# Side-chain edits at the interface of a PxpB minibinder

Target, 5-oxoprolinase subunit PxpB from Epsilonproteobacteria: MHFKIASVDSLIIYFGDEISQNISLKVKKAFNSLSALKDKSLLEIIPSYNSIFITYDIFKYDFSSLKQMIERSISFDSLEKQNEKIVTIDVYYGTEVGFDLEDISKKTNLSIDEIISIHSNKLYDVYAIGFLPGFAYLGNVGKKIAMPRLSSPRKKIPKGSLALADTQTAVYPQDSAGGWNIIGKTAMELFDKKLSTLSPLSVGNTVKFNPITKEEFLNQGGIL

Starting minibinder, 64 residues: MEIDFERLYEMLDRLIGNEELYKTLRRTIKGLERQAPHMGEDEVEFSFNFIEELMEDLYEEEKQ

Backbone model:
Amino acid sequence: MHFKIASVDSLIIYFGDEISQNISLKVKKAFNSLSALKDKSLLEIIPSYNSIFITYDIFKYDFSSLKQMIERSISFDSLEKQNEKIVTIDVYYGTEVGFDLEDISKKTNLSIDEIISIHSNKLYDVYAIGFLPGFAYLGNVGKKIAMPRLSSPRKKIPKGSLALADTQTAVYPQDSAGGWNIIGKTAMELFDKKLSTLSPLSVGNTVKFNPITKEEFLNQGGIL
Amino acid sequence: MEIDFERLYEMLDRLIGNEELYKTLRRTIKGLERQAPHMGEDEVEFSFNFIEELMEDLYEEEKQ
Repeated sequence: MHFKIASVDSLIIYFGDEISQNISLKVKKAFNSLSALKDKSLLEIIPSYNSIFITYDIFKYDFSSLKQMIERSISFDSLEKQNEKIVTIDVYYGTEVGFDLEDISKKTNLSIDEIISIHSNKLYDVYAIGFLPGFAYLGNVGKKIAMPRLSSPRKKIPKGSLALADTQTAVYPQDSAGGWNIIGKTAMELFDKKLSTLSPLSVGNTVKFNPITKEEFLNQGGIL
Repeated sequence: MEIDFERLYEMLDRLIGNEELYKTLRRTIKGLERQAPHMGEDEVEFSFNFIEELMEDLYEEEKQ
């Protein structure tokens, strides 16, 4: 762990220089340990990719005392995958909702069925929550289907749209603007203001995408 | 675009809600603030307005 001062009341912990599963497991372990302390003097604990950002009460901690407390509270001796929550998201990968499927097919020289297979036959880690409540950055998408952002973001992307950009994938939890390539749609609610977490997804969760038919999508309340 | 993240934090401070909801919203606002320099202006504005409206709705529900 490498500690950096971010401001008078904040620090960043880096768990490594790379984005990897091993670093992601360290971030998950550290985040869970810090959250379990229920320390009201830790005002913000924000995990992301390879780091945790912490804002703290300067009347309780300074950088040195907080660093020491964190070092005592976190152990990486057992980084084996625990009983992690797996969230399954049913996805309809039809071209009428996957606006960029045909373009990806042309650019990669893969059939749409091959794209679906590559995307759905992999488990994804939640690396970060950001952009919108319920927007979970998932990685890593198979390199064969990795695509850069659109040069011109769409003004309106329907809620539930499944997207990818570079080696990341995500579901848009609301109608929004965005520049990711759209490859499908889910009827699952990824934002729910009745949940204290606002989403069924959190950093540390594992996500599996399950291809479903158009009929299954519509039966779940999906909208084309 | 001029983005006033202080307004979002002020709105958050008015919510009584449960502790987990408060922490979730604070993470969301901070995440947007840190990501904003790397996003399109239309994307940032959309997210800001959505979060603002969400907090307004939550505040009104607490008054009931």

The target site combined a hydrophobic loop (Phe131, Leu132, Pro133), a strand surface (Glu44, Ile46, Phe53) and a loop spanning Phe191 to Leu198, with positive charges at Arg149, Lys155 and Lys193. The binder engaged it mainly through helices 2 and 3. All structures and binding changes were computed, and none was confirmed by measurement.

## Helix 2 against the strands and the Lys193 loop

The K30Y variant was predicted to perform far better than the starting design. Binder Lys30 had rested against target Glu44 and Phe53, whereas tyrosine lay on Ile46 and Phe53. An aromatic ring probably suited this nonpolar pair better, outweighing lost contacts with target Ser196 and Thr197. This variant became the working design.

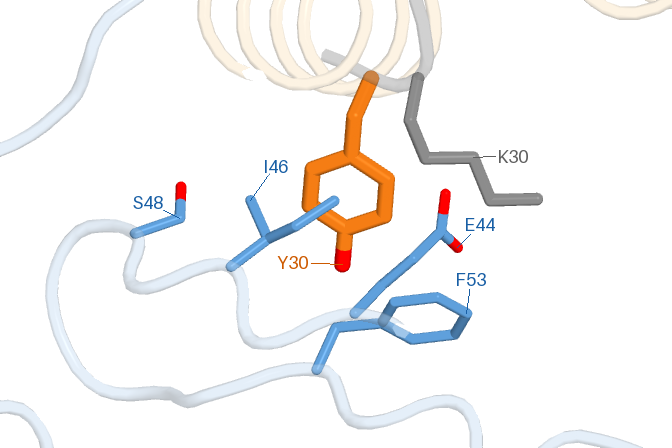
K30Y beside target Glu44, Ile46, Ser48 and Phe53, with the old side chain gray, the new one orange and target residues blue. In every panel, a dashed line is a polar contact in that particular model; the text goes by what most predictions agree on, which may be fewer bonds.

Modelling indicated that L21K strengthened the interface, and the edit was kept. Binder Leu21 had contacted only target Leu198. Lysine retained that contact, hydrogen-bonded to the backbone of target Lys193 and paired backbone to backbone with Ser196. Its long stem plausibly preserved leucine's packing while allowing polar contacts with the loop.

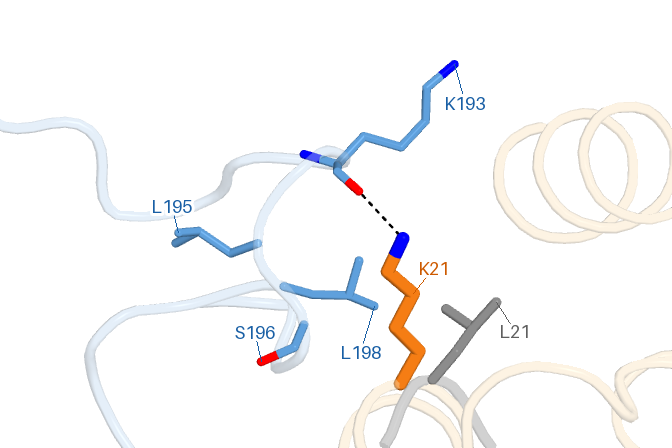
L21K with target Lys193, Leu195, Ser196 and Leu198.

## Both helices around the Phe131 loop

With K21H+L32E+F50M, the binder was expected to rank far below the working design. His21 still bonded to the target backbone, and Glu32 added hydrogen bonds to target Phe131 and Tyr137. Met50, however, lost phenylalanine's contacts with target Pro133 and Phe191. Reduced packing or a charge beside the hydrophobic loop may have been costly, but the trial isolated neither.

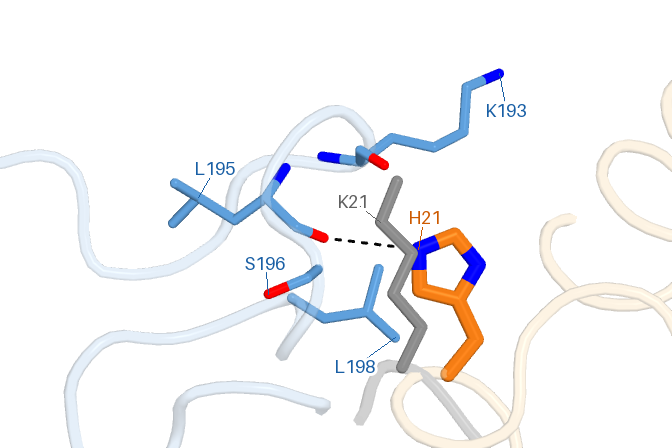
K21H with target Lys193, Leu195, Ser196 and Leu198.

The T28M+G31Y+E43S variant performed far worse than the working design in the prediction. The larger Met28 and Tyr31 both reached target Ile129, and the tyrosine also met Ile46 and Pro47. Ser43 gave up glutamate's salt bridge to target Arg149 and its hydrogen bond to the Gly179 backbone. That loss, or crowding by the added bulk, could have been responsible.

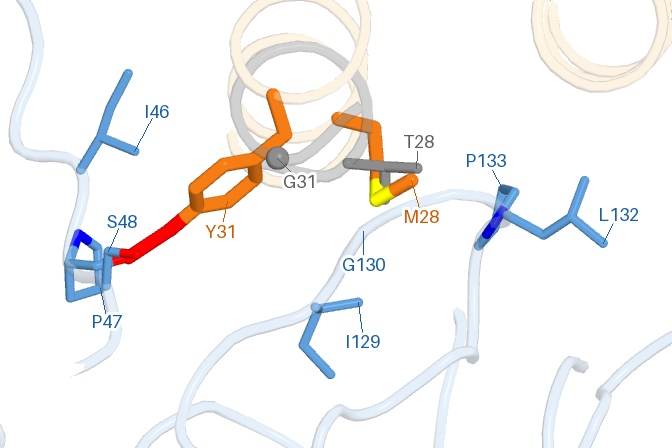
T28M+G31Y with target Ile46, Pro47, Ile129, Leu132 and Pro133.

## Contacts near target Lys193 and Glu44

According to the model, E20G+R27Q+D57E strengthened the interface, and all three edits were carried forward. Gly20 and Gln27 largely withdrew from target Thr197 and Ile46, respectively. Glu57 formed a salt bridge with target Lys193, which the shorter aspartate had scarcely reached. The extra reach was a plausible benefit, although no edit was tested alone.

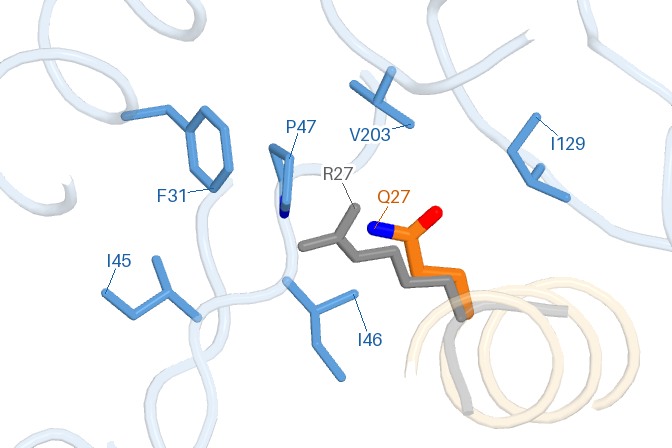
R27Q with target Ile46, Pro47, Ile129 and Val203.

With Y22K, the binder was predicted to rank alongside the working design, which was retained. Tyr22 had hydrogen-bonded to target Glu44, while lysine made no lasting contact despite its complementary charge. That hydrogen bond appeared dispensable.

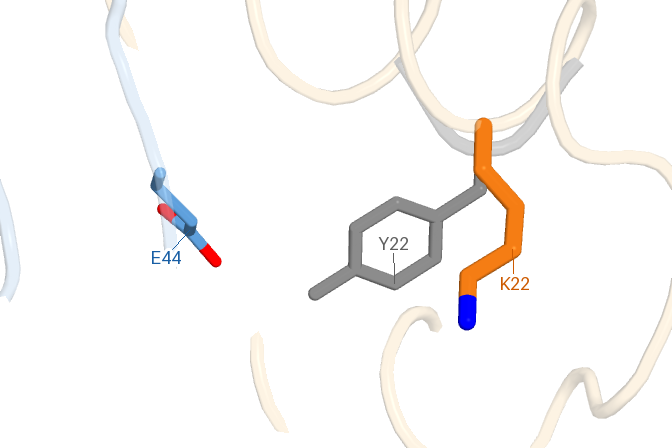
Y22K with target Glu44.

## The hydrophobic loop and its surroundings

The E43L+S47I+F50L variant was computed to perform far worse than the working design. Leu43 and Ile47 both lay against target Phe131, but the salt bridge to Arg149 and the hydrogen bonds to the Gly179 and Phe131 backbones disappeared. Binder Leu50 kept only target Leu132 among phenylalanine's partners. Aliphatic packing apparently could not replace the combined polar and aromatic contacts.

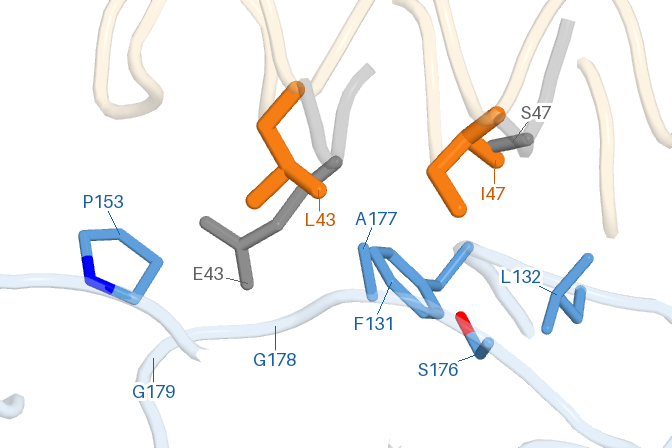
E43L+S47I with target Phe131, Leu132, Pro153 and Ser176 to Gly179.

In the model, T28V left the interface about as strong as before, and it was not adopted. Valine, similar in shape to threonine, covered the same target residues: Gly130, Leu132 and Pro133. Shape therefore seemed to matter more here than the hydroxyl.

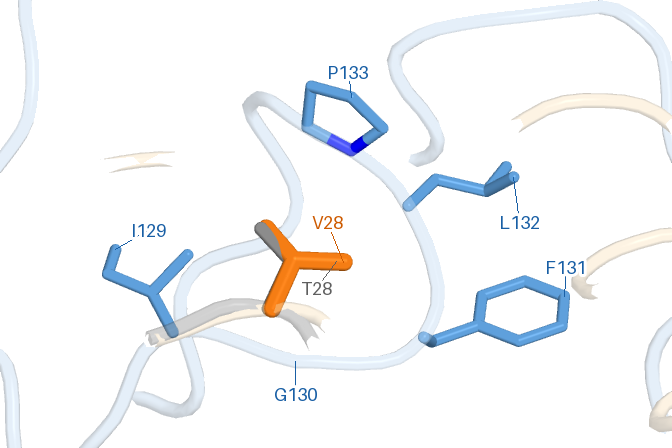
T28V with target Ile129 to Pro133.

With L32N, the binder was expected to rank below the working design. Leu32 had only grazed target Gly130 and Phe131, whereas asparagine hydrogen-bonded to the Phe131 backbone. Elsewhere, binder Tyr22 and Glu43 lost their hydrogen bonds to the target. The new bond may not have repaid those shifts and the cost of removing water from an amide.

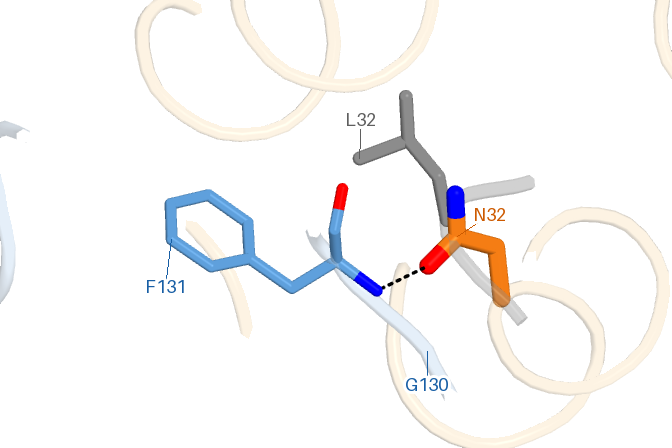
L32N with target Gly130 and Phe131.

The H38Q variant was predicted to perform on par with the working design and was set aside. Both histidine and glutamine made only marginal contact with target Arg149, suggesting that this position contributed little.

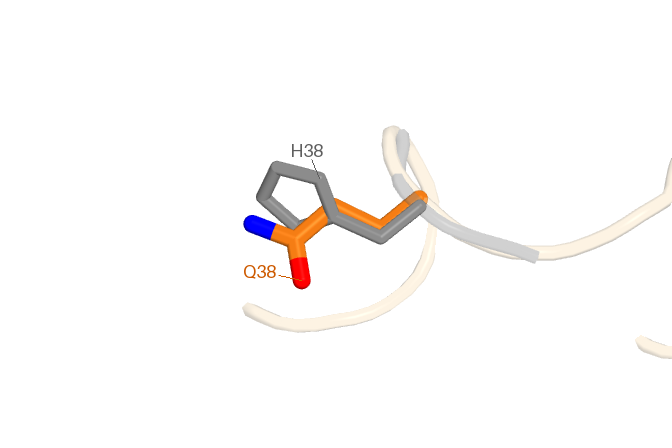
H38Q, with no target residue near enough to be drawn.

Modelling indicated that L54M weakened the interface. Leu54 had sat against target Phe191 and Lys193. Methionine kept the former and exchanged the latter for target Pro133 and Leu198. The contacts alone did not explain the decline, although immobilizing a more flexible side chain may have carried a cost.

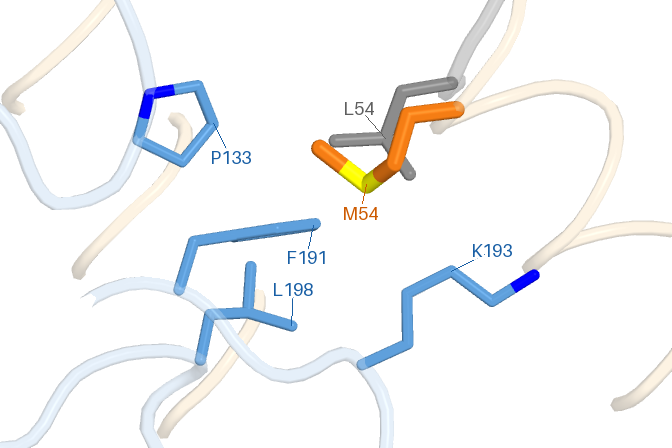
L54M with target Pro133, Phe191, Lys193 and Leu198.

With Q35D, the binder was computed to rank alongside the working design, so glutamine stayed. Gln35 had merely brushed target Tyr49 and Tyr137, and aspartate remained at the fringe of Tyr137. There was probably little interaction to lose.

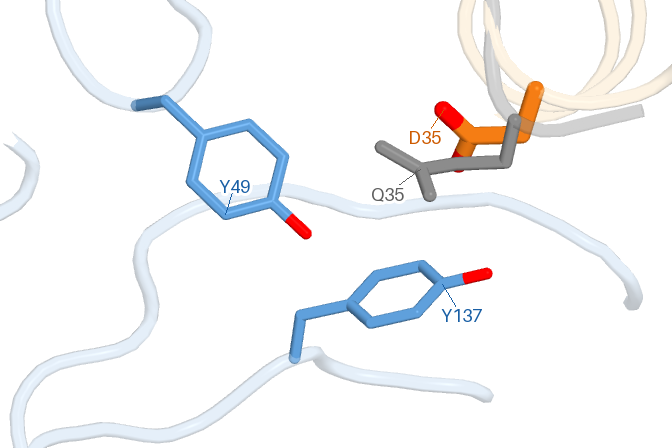
Q35D with target Tyr49 and Tyr137.

## Helix 3 along the Arg149 and Ser176 loops

The F46R variant performed worse than the working design in the prediction. Phe46 had covered target Leu132, Asp175 and Ser176. Arginine touched target Ser176 and Ala177 and hydrogen-bonded to the Lys155 backbone, but left Leu132 and Asp175. Trading a nonpolar ring for a positive charge near a target lysine was probably unfavorable.

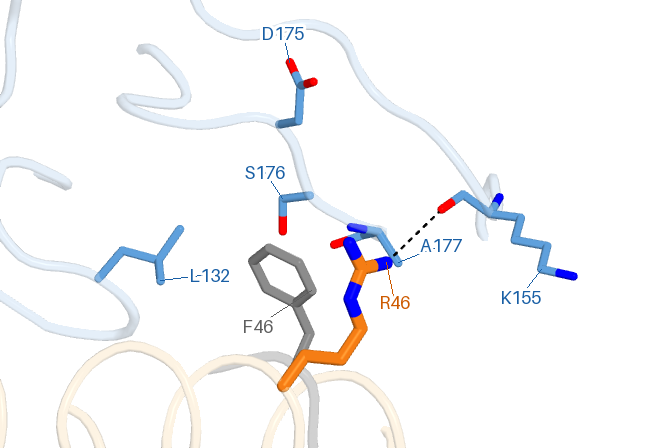
F46R with target Leu132, Lys155, Asp175, Ser176 and Ala177.

According to the model, Y30S+Q35Y+F46R greatly weakened the interface. Tyr35 settled against target Tyr137, but Ser30 lost the contacts with target Ile46, Ser48 and Phe53, and binder Arg46 hardly reached the surface. Binder Arg26 also lost its salt bridge to target Glu44. The decline exceeded that of F46R alone, consistent with the earlier benefit of Tyr30, although Q35Y could have contributed.

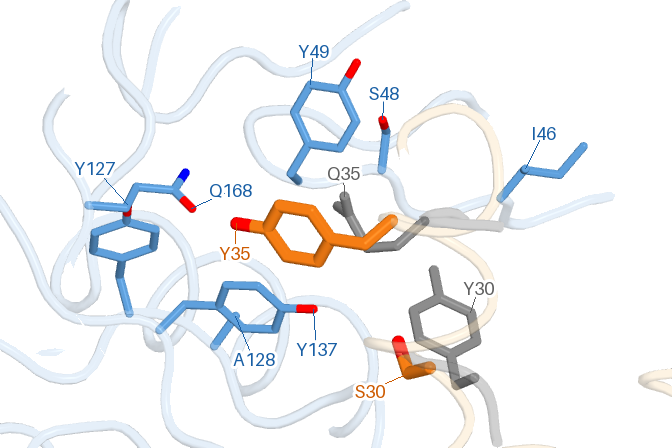
Y30S+Q35Y with target Ile46, Ser48, Tyr49 and Tyr137.

With E43R+F50P+E57D, the binder was expected to rank far below the working design. Arg43 made no stable contact where glutamate had paired with target Arg149, and Asp57 lost the salt bridge to target Lys193. Binder Pro50 touched only target Leu132. Charge repulsion, lost contacts and helix distortion by proline were all plausible causes that the trial could not separate.

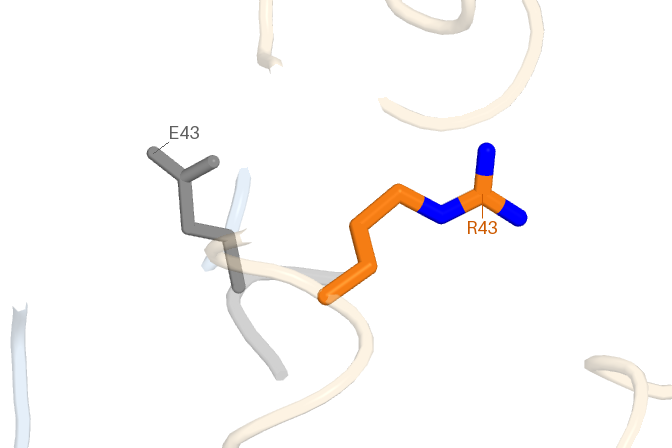
E43R, with the old binder laid onto the new pose and no target residue near enough to be drawn.

## The interface as a whole

The best design carried E20G+L21K+R27Q+K30Y+D57E and was predicted to bind far better than the starting design.

Final sequence: MEIDFERLYEMLDRLIGNEGKYKTLRQTIYGLERQAPHMGEDEVEFSFNFIEELMEELYEEEKQ

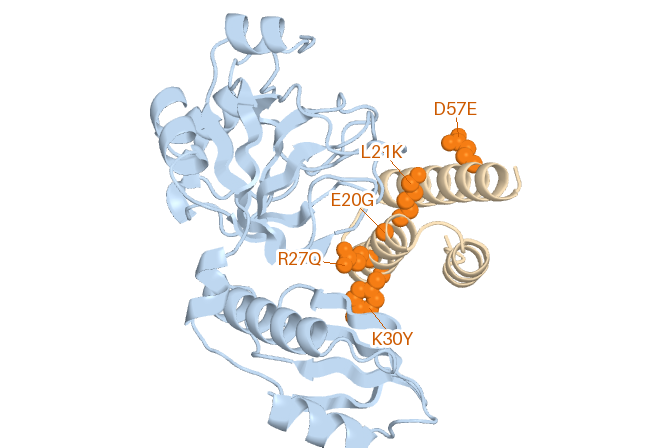
The final complex, with the target pale blue, the binder pale orange and side chains that differ from the start as orange spheres.

On binder helix 2, the predictions favored tyrosine at position 30 over target Ile46 and Phe53, and lysine at 21 against the target's Lys193 loop. Single edits supported both. Binder position 28 accepted compact threonine or valine, while 22, 35 and 38 tolerated the polar replacements tried.

On helix 3, they favored phenylalanine at 46 and leucine at 54 against target Leu132 and Phe191, respectively. Combined edits suggested, less securely, an aromatic ring at 50, a small hydrogen-bonding residue at 47, and glutamates at 43 and 57 facing target Arg149 and Lys193.

The predictions disfavored removing the aromatic rings at binder positions 30, 46 and 50 or the acid at 43, and placing methionine at 54 or a polar side chain at 32. New contacts often failed to make up for the established ones they displaced.